A tryptophan in a loop, with other hydrophobic side chains nearby, marked the site where an antibody Fv was designed against alpha-ribazole phosphatase from Dyadobacter. All structures and binding effects here were model predictions, and experiments might show something different.

Target sequence, possibly one domain of the enzyme: MEVYLIRHTTPLLSPGLIYGRTDVPLADTFQEECKAVLAGLPADFDIVYSSPATRCVALAELITDNYMIEHRLQEFDFGEWEGKTWDTVDQAQLHIWMDDFVNVTVPGGESMKLMFARLQEFWAEVRELSHKRVIIVSHAGVIRQILAMIRHIPLNQIFDIQVNYGQTIVELVTESDCD

Starting design: VH: QVQLVQSGAEVKKPGSSVKVSCKASGYFFLLFDIHWVRQAPGQGLEWIGYIDLIMDAQEYNQKFKDKATITADESTNTAYMELSSLRSEDTAVYYCARFTIKSSYWGQGTLVTVSS VL: DIQMTQSPSTLSASVGDRVTITCSASSSVSGLHWYQQKPGKAPKLLIYTSSKLASGVPARFSGSGSGTEFTLTISSLQPDDFATYYCHQFFNPPLTFGQGTKVEVK

The two are predicted to dock like this:
């Protein structure tokens, strides 16, 4: 099974803004970035999944009229930190999270471990399909964790995986690539 | 204490490249984006671009998108900017900076001189 | 791209003068930062988010404005205030600076 992991295009926001579940607008480069993404896709594919985020749906609509919304593909939930910056969140809570971001839950949000669990459920379902080519339109955090499953990378190293705006990462997934 | 320490001055010939480093200390390097700003002699400040490791973002001023490449290495807490195809008008002081809404932290600047 | 235009480009003033520098944005911005720079040194943040004083900045500095028009005011110019001043929008990439205003001895 060929899996095409696509990150949404560049958003329009100030640097350092914390966002995940918050819906954010897209930069004026959207049409140009989408042309590049579409040029790299295969002519045939069996299914397209998209995060419900507007920034992902906008791209998925250009790929096909028949994409599936998958809520488990939503970005990390930063909870009470959404819309703040790293210098404006509670610094004591930030230190606790930075010491163990895999297990520590952001206030009102999730932990990386909880996010991994919802993505494992989705990924297990996708792997049971007999599809040849699967397209997933989502976010950097989601794609990092799916790549960590495929490549057997521990979650405490998740930020070592680079996923650029509008990037497509292609993985060949076999039955031996079990979590 | 937040500190950004840049690599030393460089003298380069036209057509070559240069890689300026910016070593960060005193904060969680992973959390904060690093920006690059240049100042040509006697001129104002120009924003080049930034890198954000958590959100895995890079954005460039359109003027510099084919000139500058910004990278970072979390294992050494160091950001880099490479300038390619150097010309005399690229002669400037190059700053790395950590910008926040309430504060800014700047490296000491790196003079890049392009001359034959 | 949001262009930031400062006025004046150069300003001659004496110690004790009230100094006013303006910055116009080509489209609305959420807020504006003001920097001071002295020769051979990195810029120093004076005002953040249009009107708030940065830590350690003297009360003679003030900022005002919203939307597209912003002002930096020095109520009584001191010898340490002869420098170049930049406005900077930090909210919409590219994060553009004004061209600078040099405040020099009259």
């Amino acid at each position: 099974m060929e899996v095409y992991l696509i990150r949404h295009t560049t958003p329009l926001l100030s640097p350092g803004l914390i966002y995940g579940r918050t819906d954010v607008p897209l930069a004026d480069t959207f049409q140009e970035e989408c042309k590049a993404v579409l040029a790299g896709l295969p002519a045939d594919f069996d299914i397209v999944y998209s995060s419900p985020a507007t920034r992902c749906v906008a791209l998925a609509e250009l790929i096909t009229d028949n994409y599936m919304i998958e809520h488990r593909l939503q970005e990390f939930d930063f909870g009470e930190w959404e819309g703040k910056t790293w210098d404006t969140v509670d610094q004591a809570q930030l230190h606790i999270w930075m010491d163990d971001f895999v297990n520590v839950t952001v206030p009102g949000g999730e932990s990386m471990k909880l996010m991994f669990a919802r993505l494992q459920e989705f990924w297990a379902e996708v792997r049971e399909l007999s599809h040849k080519r699967v397209i997933i339109v989502s976010h950097a955090g989601v794609i990092r964790q799916i790549l960590a499953m495929i490549r057997h990378i521990p979650l405490n190293q998740i930020f070592d995986i680079q996923v650029n705006y509008g990037q497509t990462i292609v993985e060949l997934v076999t039955e031996s690539d079990c979590d | 204490q937040v500190q950004l320490v840049q690599s030393g001055a460089e003298v380069k010939k036209p057509g070559s490249s240069v890689k300026v480093s910016c070593k960060a200390s005193g904060y969680f390097f992973l959390l904060f984006d690093i920006h690059w700003v240049r100042q040509a002699p006697g001129q104002g400040l120009e924003w080049i671009g930034y890198i954000d490791l958590i959100m895995d973002a890079q954005e460039y001023n359109q003027k510099f998108k084919d000139k500058a490449t910004i990278t970072a290495d979390e294992s050494t807490n160091t950001a880099y900017m490479e300038l390619s195809s150097l010309r005399s008008e690229d002669t400037a002081v190059y700053y790395c900076a950590r910008f926040t809404i309430k504060s800014s932290y700047w490296g000491q600047g790196t003079l890049v001189t392009v001359s034959s | 791209d949001i262009q930031m235009t400062q006025s004046p480009s150069t300003l001659s003033a004496s110690v004790g003068d009230r100094v006013t520098i303006t910055c116009s944005a080509s489209s609305s911005v959420s807020g504006l930062h003001w920097y001071q720079q002295k020769p051979g040194k990195a810029p120093k943040l004076l005002i953040y988010t249009s009107s708030k004083l940065a830590s350690g900045v003297p009360a003679r500095f003030s900022g005002s404005g919203s939307g597209t028009e912003f002002t930096l005011t020095i109520s009584s110019l001191q010898p340490d205030d002869f420098a170049t001043y930049y406005c900077h929008q930090f909210f919409n990439p590219p994060l553009t600076f004004g061209q600078g205003t040099k405040v020099e001895v009259k």

Binder residues are labelled HC (heavy chain) or LC (light chain) and numbered sequentially along each chain. Unlabelled residues belong to the target.

That tryptophan, W86, initially touched HC L31 and HC F32 in CDR-H1 and HC I54 in CDR-H2. CDR-H2 also reached R7 and R144, CDR-H3 lay against T85 and D87, and both chains met at P15. Each candidate was built on the best design so far, the template, and compared with it.

The first candidate, HC L31T, was predicted to bind far worse and was dropped. The leucine had rested against W86, L94 and M98, with its backbone hydrogen-bonded to W86. Threonine is shorter, more polar and branched next to the backbone, so it probably filled this hydrophobic patch poorly, though the model could not place the variant reliably.

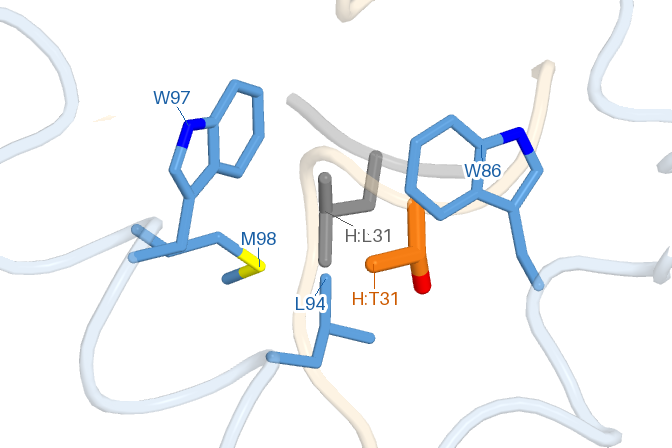
HC L31T near target W86, L94, W97 and M98, with the old side chain gray, the new one orange and the target blue. Here and below, any dashes link polar atoms that lie close in one sampled model; the text follows the consensus of the predictions, so the two can differ.

With LC S30E in CDR-L1, predicted affinity was higher, and this became the template. Neither serine nor glutamate kept any lasting contact with the target, so the contacts left the gain unexplained.

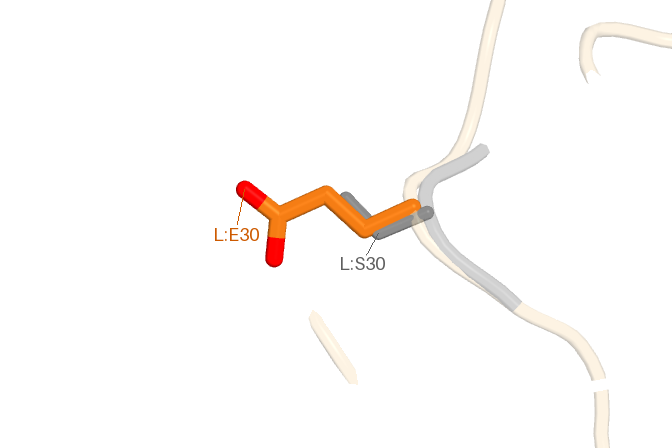
LC S30E, with no target residue close enough to draw.

The combination of HC H35Y, HC Y50V and LC L95I underperformed badly in silico and was discarded. All three original side chains had touched P15, and the candidate yielded no dependable complex. Reshaping the proline's cradle may have spoiled the fit, but no single substitution could be blamed.

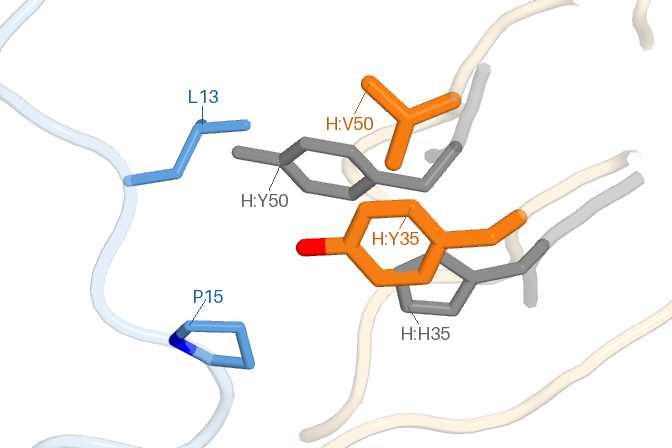
HC H35Y and HC Y50V near target L13 and P15.

HC F28Y together with HC I54F was predicted to bind better, and both were kept. The CDR-H1 tyrosine preserved the contacts with H95 and M98 and added a hydrogen bond to H95. The CDR-H2 phenylalanine retained contact with W86, W97 and F159 and the backbone hydrogen bond to R144, while also reaching F78. A broad ring plausibly suited that aromatic pocket, although either substitution might have supplied the gain.

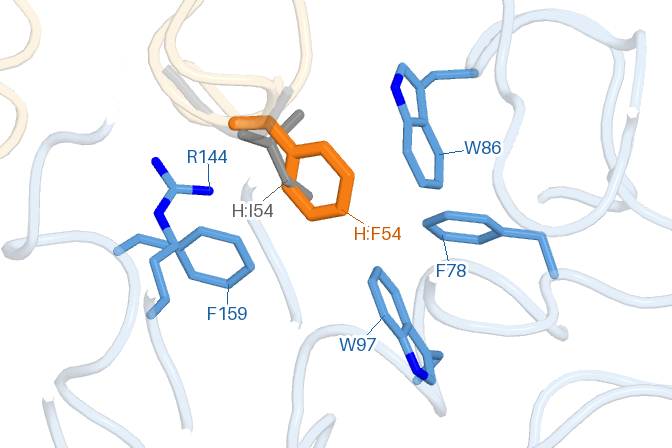
HC I54F among target F78, W86, W97, R144 and F159.

HC T100D in CDR-H3 outperformed the template in silico and replaced it. This was chemically surprising, because a hydrogen bond to D87 gave way to like charges side by side. HC K102 also left T88, and HC S103 lost a hydrogen bond to D87. However, HC I101 gained a backbone hydrogen bond to D87 and contact with T88, suggesting that the loop had settled more favorably.

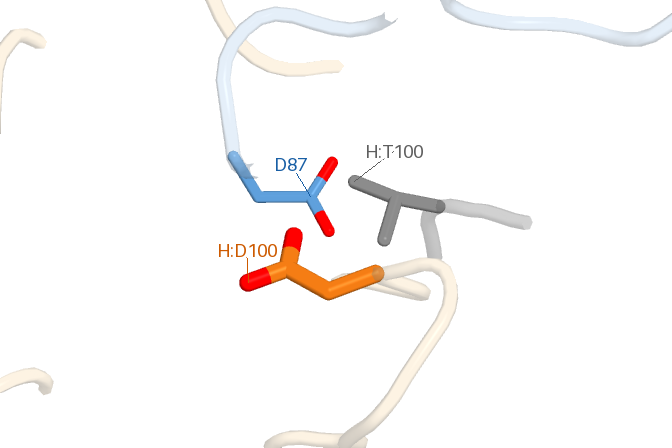
HC T100D beside target D87.

Predicted affinity was essentially unchanged by HC L30R, HC M55Q and HC I101R together, so the template stayed. HC R30 hydrogen-bonded to the backbone of F159, HC Q55 to R7 and Y165, and HC R101 to S14. Against that, HC R30 sat near the similarly charged R144, HC L53 and HC F54 lost their backbone hydrogen bonds to R144, and HC F54 left W97. Gains and losses may have cancelled.

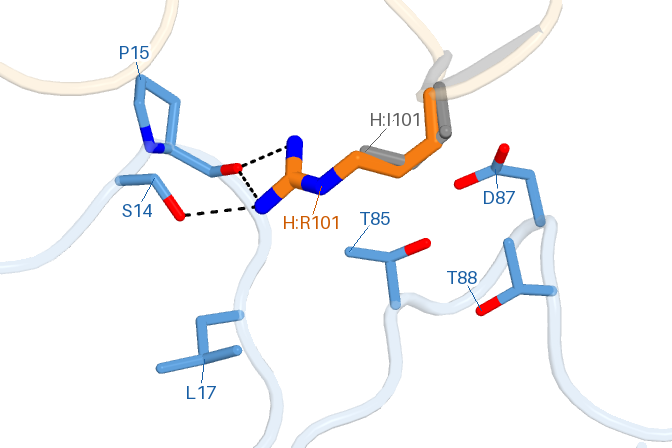
HC I101R near target S14, P15, L17, T85, D87 and T88.

HC L30R alone was predicted to bind worse and was set aside. Like leucine, the arginine touched F159, and it added a hydrogen bond to that residue's backbone. Yet HC L53 again lost its hydrogen bond to R144, hinting that a long, positive side chain here unsettled CDR-H2.

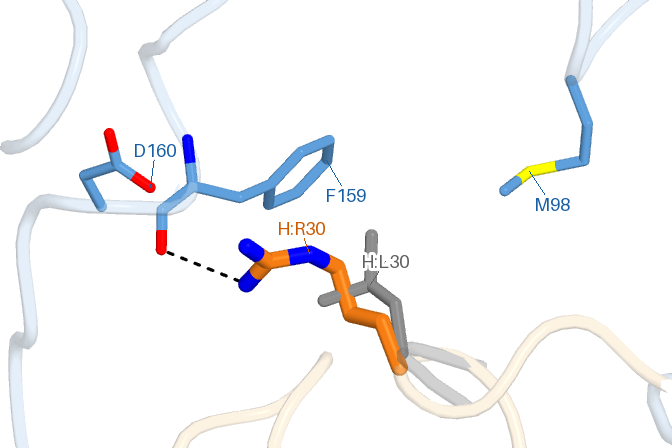
HC L30R near target M98, F159 and D160.

For LC F91L in CDR-L3, predicted affinity was far lower, and the phenylalanine stayed. It had leaned against S14, and their backbones had shared a hydrogen bond. The variant's placement was too uncertain to interpret, but the ring may have helped hold the loop in position.

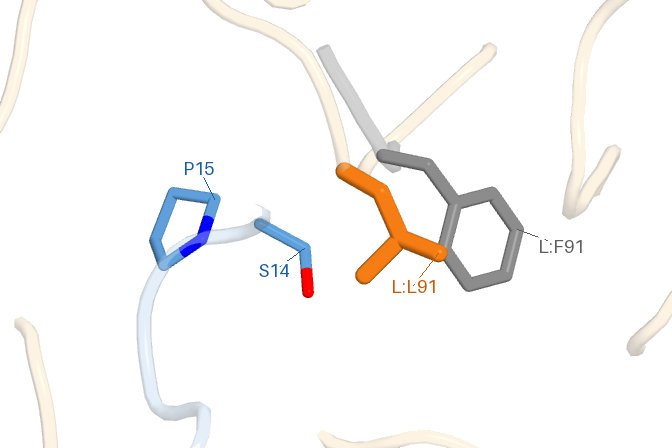
LC F91L, laid onto the earlier design's pose, near target S14 and P15.

HC D100E fell far below the template in silico and was rejected. Glutamate remained against the like charge of D87, while HC I101 lost both the backbone hydrogen bond to D87 and the contact with T88. One extra methylene apparently undid the arrangement that aspartate had allowed.

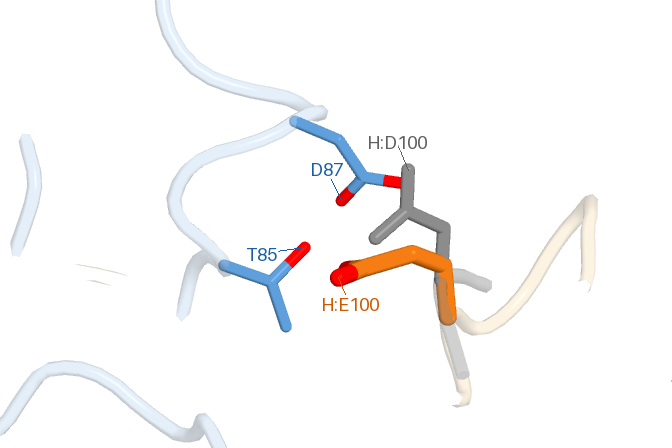
HC D100E near target T85 and D87.

A candidate carrying HC L30R, HC M55Q and HC K102I was predicted to bind far worse and went no further. HC R30 again bonded to the F159 backbone, HC Q55 hydrogen-bonded to R7, Y19 and Y165, and HC I102 lay against D87 and T88, where lysine had only grazed D87. HC R98 even gained a salt bridge to D87. But HC Y50 left P15, HC F54 left W97, and HC L53 lost its bond to R144. Those losses perhaps outweighed the additions, though the decline could not be assigned to one substitution.

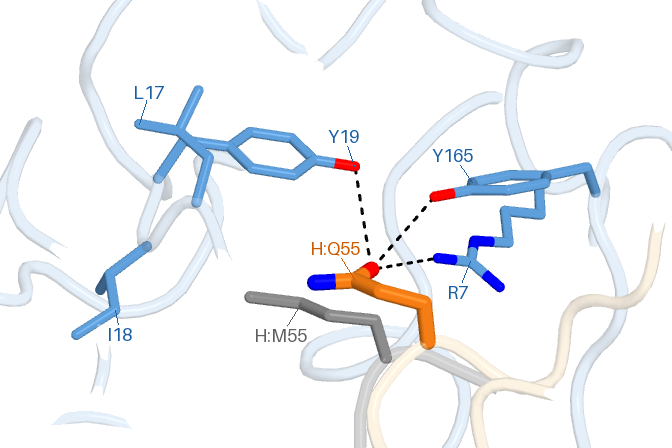
HC M55Q near target R7, L17, I18, Y19 and Y165.

HC L31I gave much lower predicted affinity, leaving leucine in place. Isoleucine met the same W86, L94 and M98 and kept the backbone hydrogen bond, so the contacts offered no explanation. Like threonine, it branches next to the backbone, which suggested that shape mattered beyond hydrophobicity.

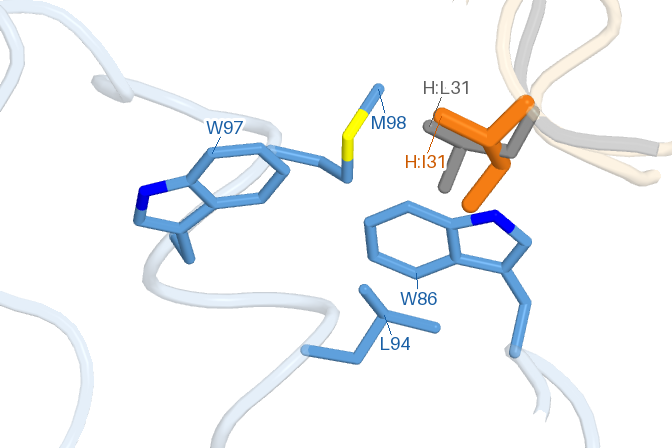
HC L31I near target W86, L94, W97 and M98.

HC D33P, HC M55Q and HC S103N jointly outperformed the template in silico, and all were carried forward. The CDR-H1 proline gave up a hydrogen bond to the G16 backbone and nestled against both P15 and G16. The glutamine kept the backbone hydrogen bond to R7 but lost methionine's contact with Y19, and HC 103 had no consistent partner before or after. Replacing a charge with a rigid, nonpolar ring beside P15 may have helped, but that substitution was never isolated.

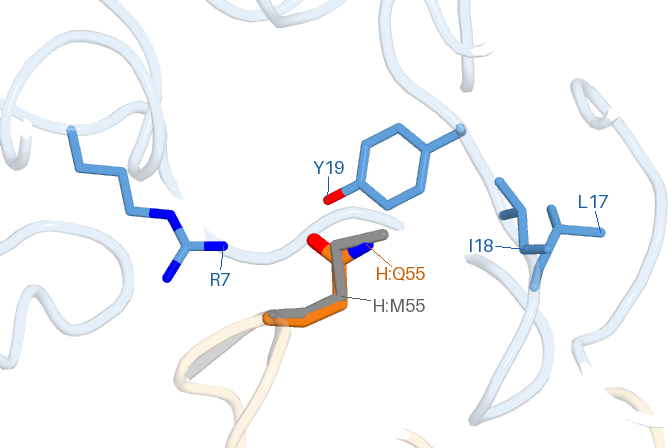
HC M55Q near target R7, L17, I18 and Y19.

HC D56S in CDR-H2 was predicted to bind about equally well and was not adopted. Serine lost the salt bridge to R144 and some contact with V163, but kept the hydrogen bonds to R7 and the V163 backbone and added one to Q162. A small polar side chain seemed sufficient.

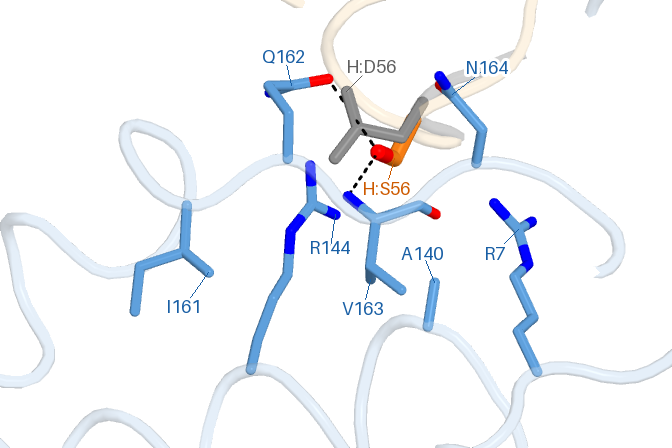
HC D56S near target R7, A140, R144 and I161 through N164.

LC F91Y likewise left predicted affinity about level, and the template stood. The backbone hydrogen bond with S14 persisted, and the hydroxyl found no target partner. Given the leucine result, the aromatic ring appeared to be what counted.

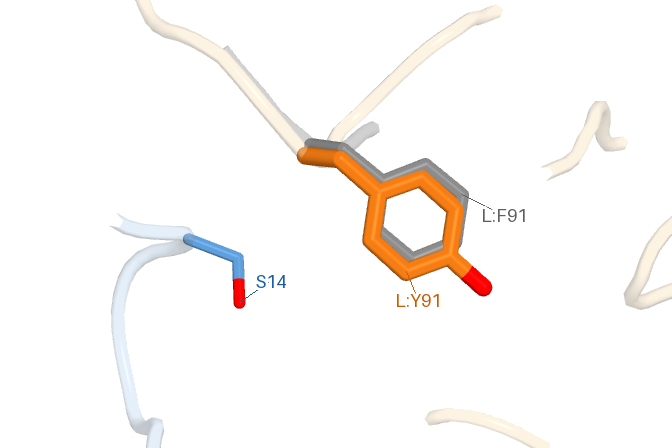
LC F91Y beside target S14.

HC Y28M with LC N92F and LC L95Y underperformed in silico and was not kept. Methionine still touched M98 but lost H95 entirely. LC F92 met L12 more fully than asparagine had, and LC Y95 stayed against P15. Despite a few gains elsewhere, backbone hydrogen bonds from HC L53 to R144 and HC D56 to R7 disappeared. These losses may have contributed, but the substitutions' effects could not be separated.

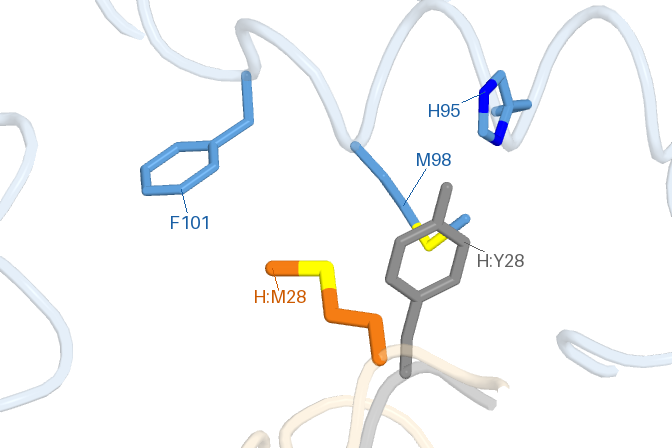
HC Y28M near target H95, M98 and F101.

The best design therefore carried LC S30E and HC F28Y, D33P, I54F, M55Q, T100D and S103N. It was predicted to bind far better than the starting design, with a confidently modelled interface.

Final design: VH: QVQLVQSGAEVKKPGSSVKVSCKASGYYFLLFPIHWVRQAPGQGLEWIGYIDLFQDAQEYNQKFKDKATITADESTNTAYMELSSLRSEDTAVYYCARFDIKNSYWGQGTLVTVSS VL: DIQMTQSPSTLSASVGDRVTITCSASSSVEGLHWYQQKPGKAPKLLIYTSSKLASGVPARFSGSGSGTEFTLTISSLQPDDFATYYCHQFFNPPLTFGQGTKVEVK

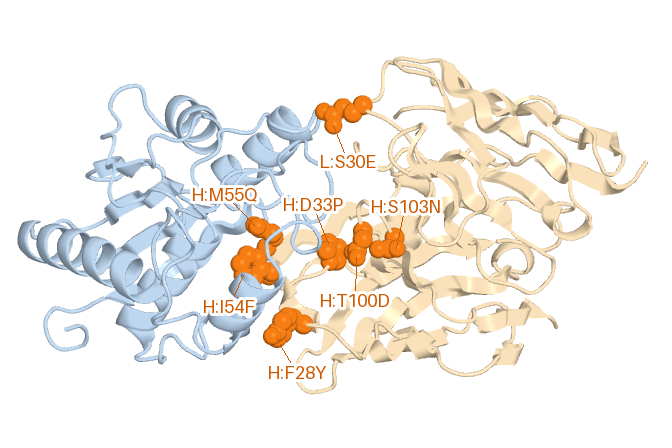
The whole final complex, with the target pale blue, the binder pale orange and side chains that differ from the start as orange spheres.

Overall, the predictions favored a close hydrophobic fit around W86, with leucine at HC 31 and a neutral leucine at HC 30 against F159. Phenylalanine at HC 54, tyrosine at HC 28 and proline at HC 33 were favored too, though only as parts of combined changes. They favored keeping HC H35, HC Y50 and LC L95 around P15, an aromatic ring at LC 91, a small polar residue at HC 56, and aspartate at HC 100, where it accompanied the HC I101 backbone bond to D87. They argued against threonine or isoleucine at HC 31, arginine at HC 30, glutamate at HC 100, leucine at LC 91, and chasing new side-chain contacts at the expense of CDR-H2's backbone bonds to R7 and R144.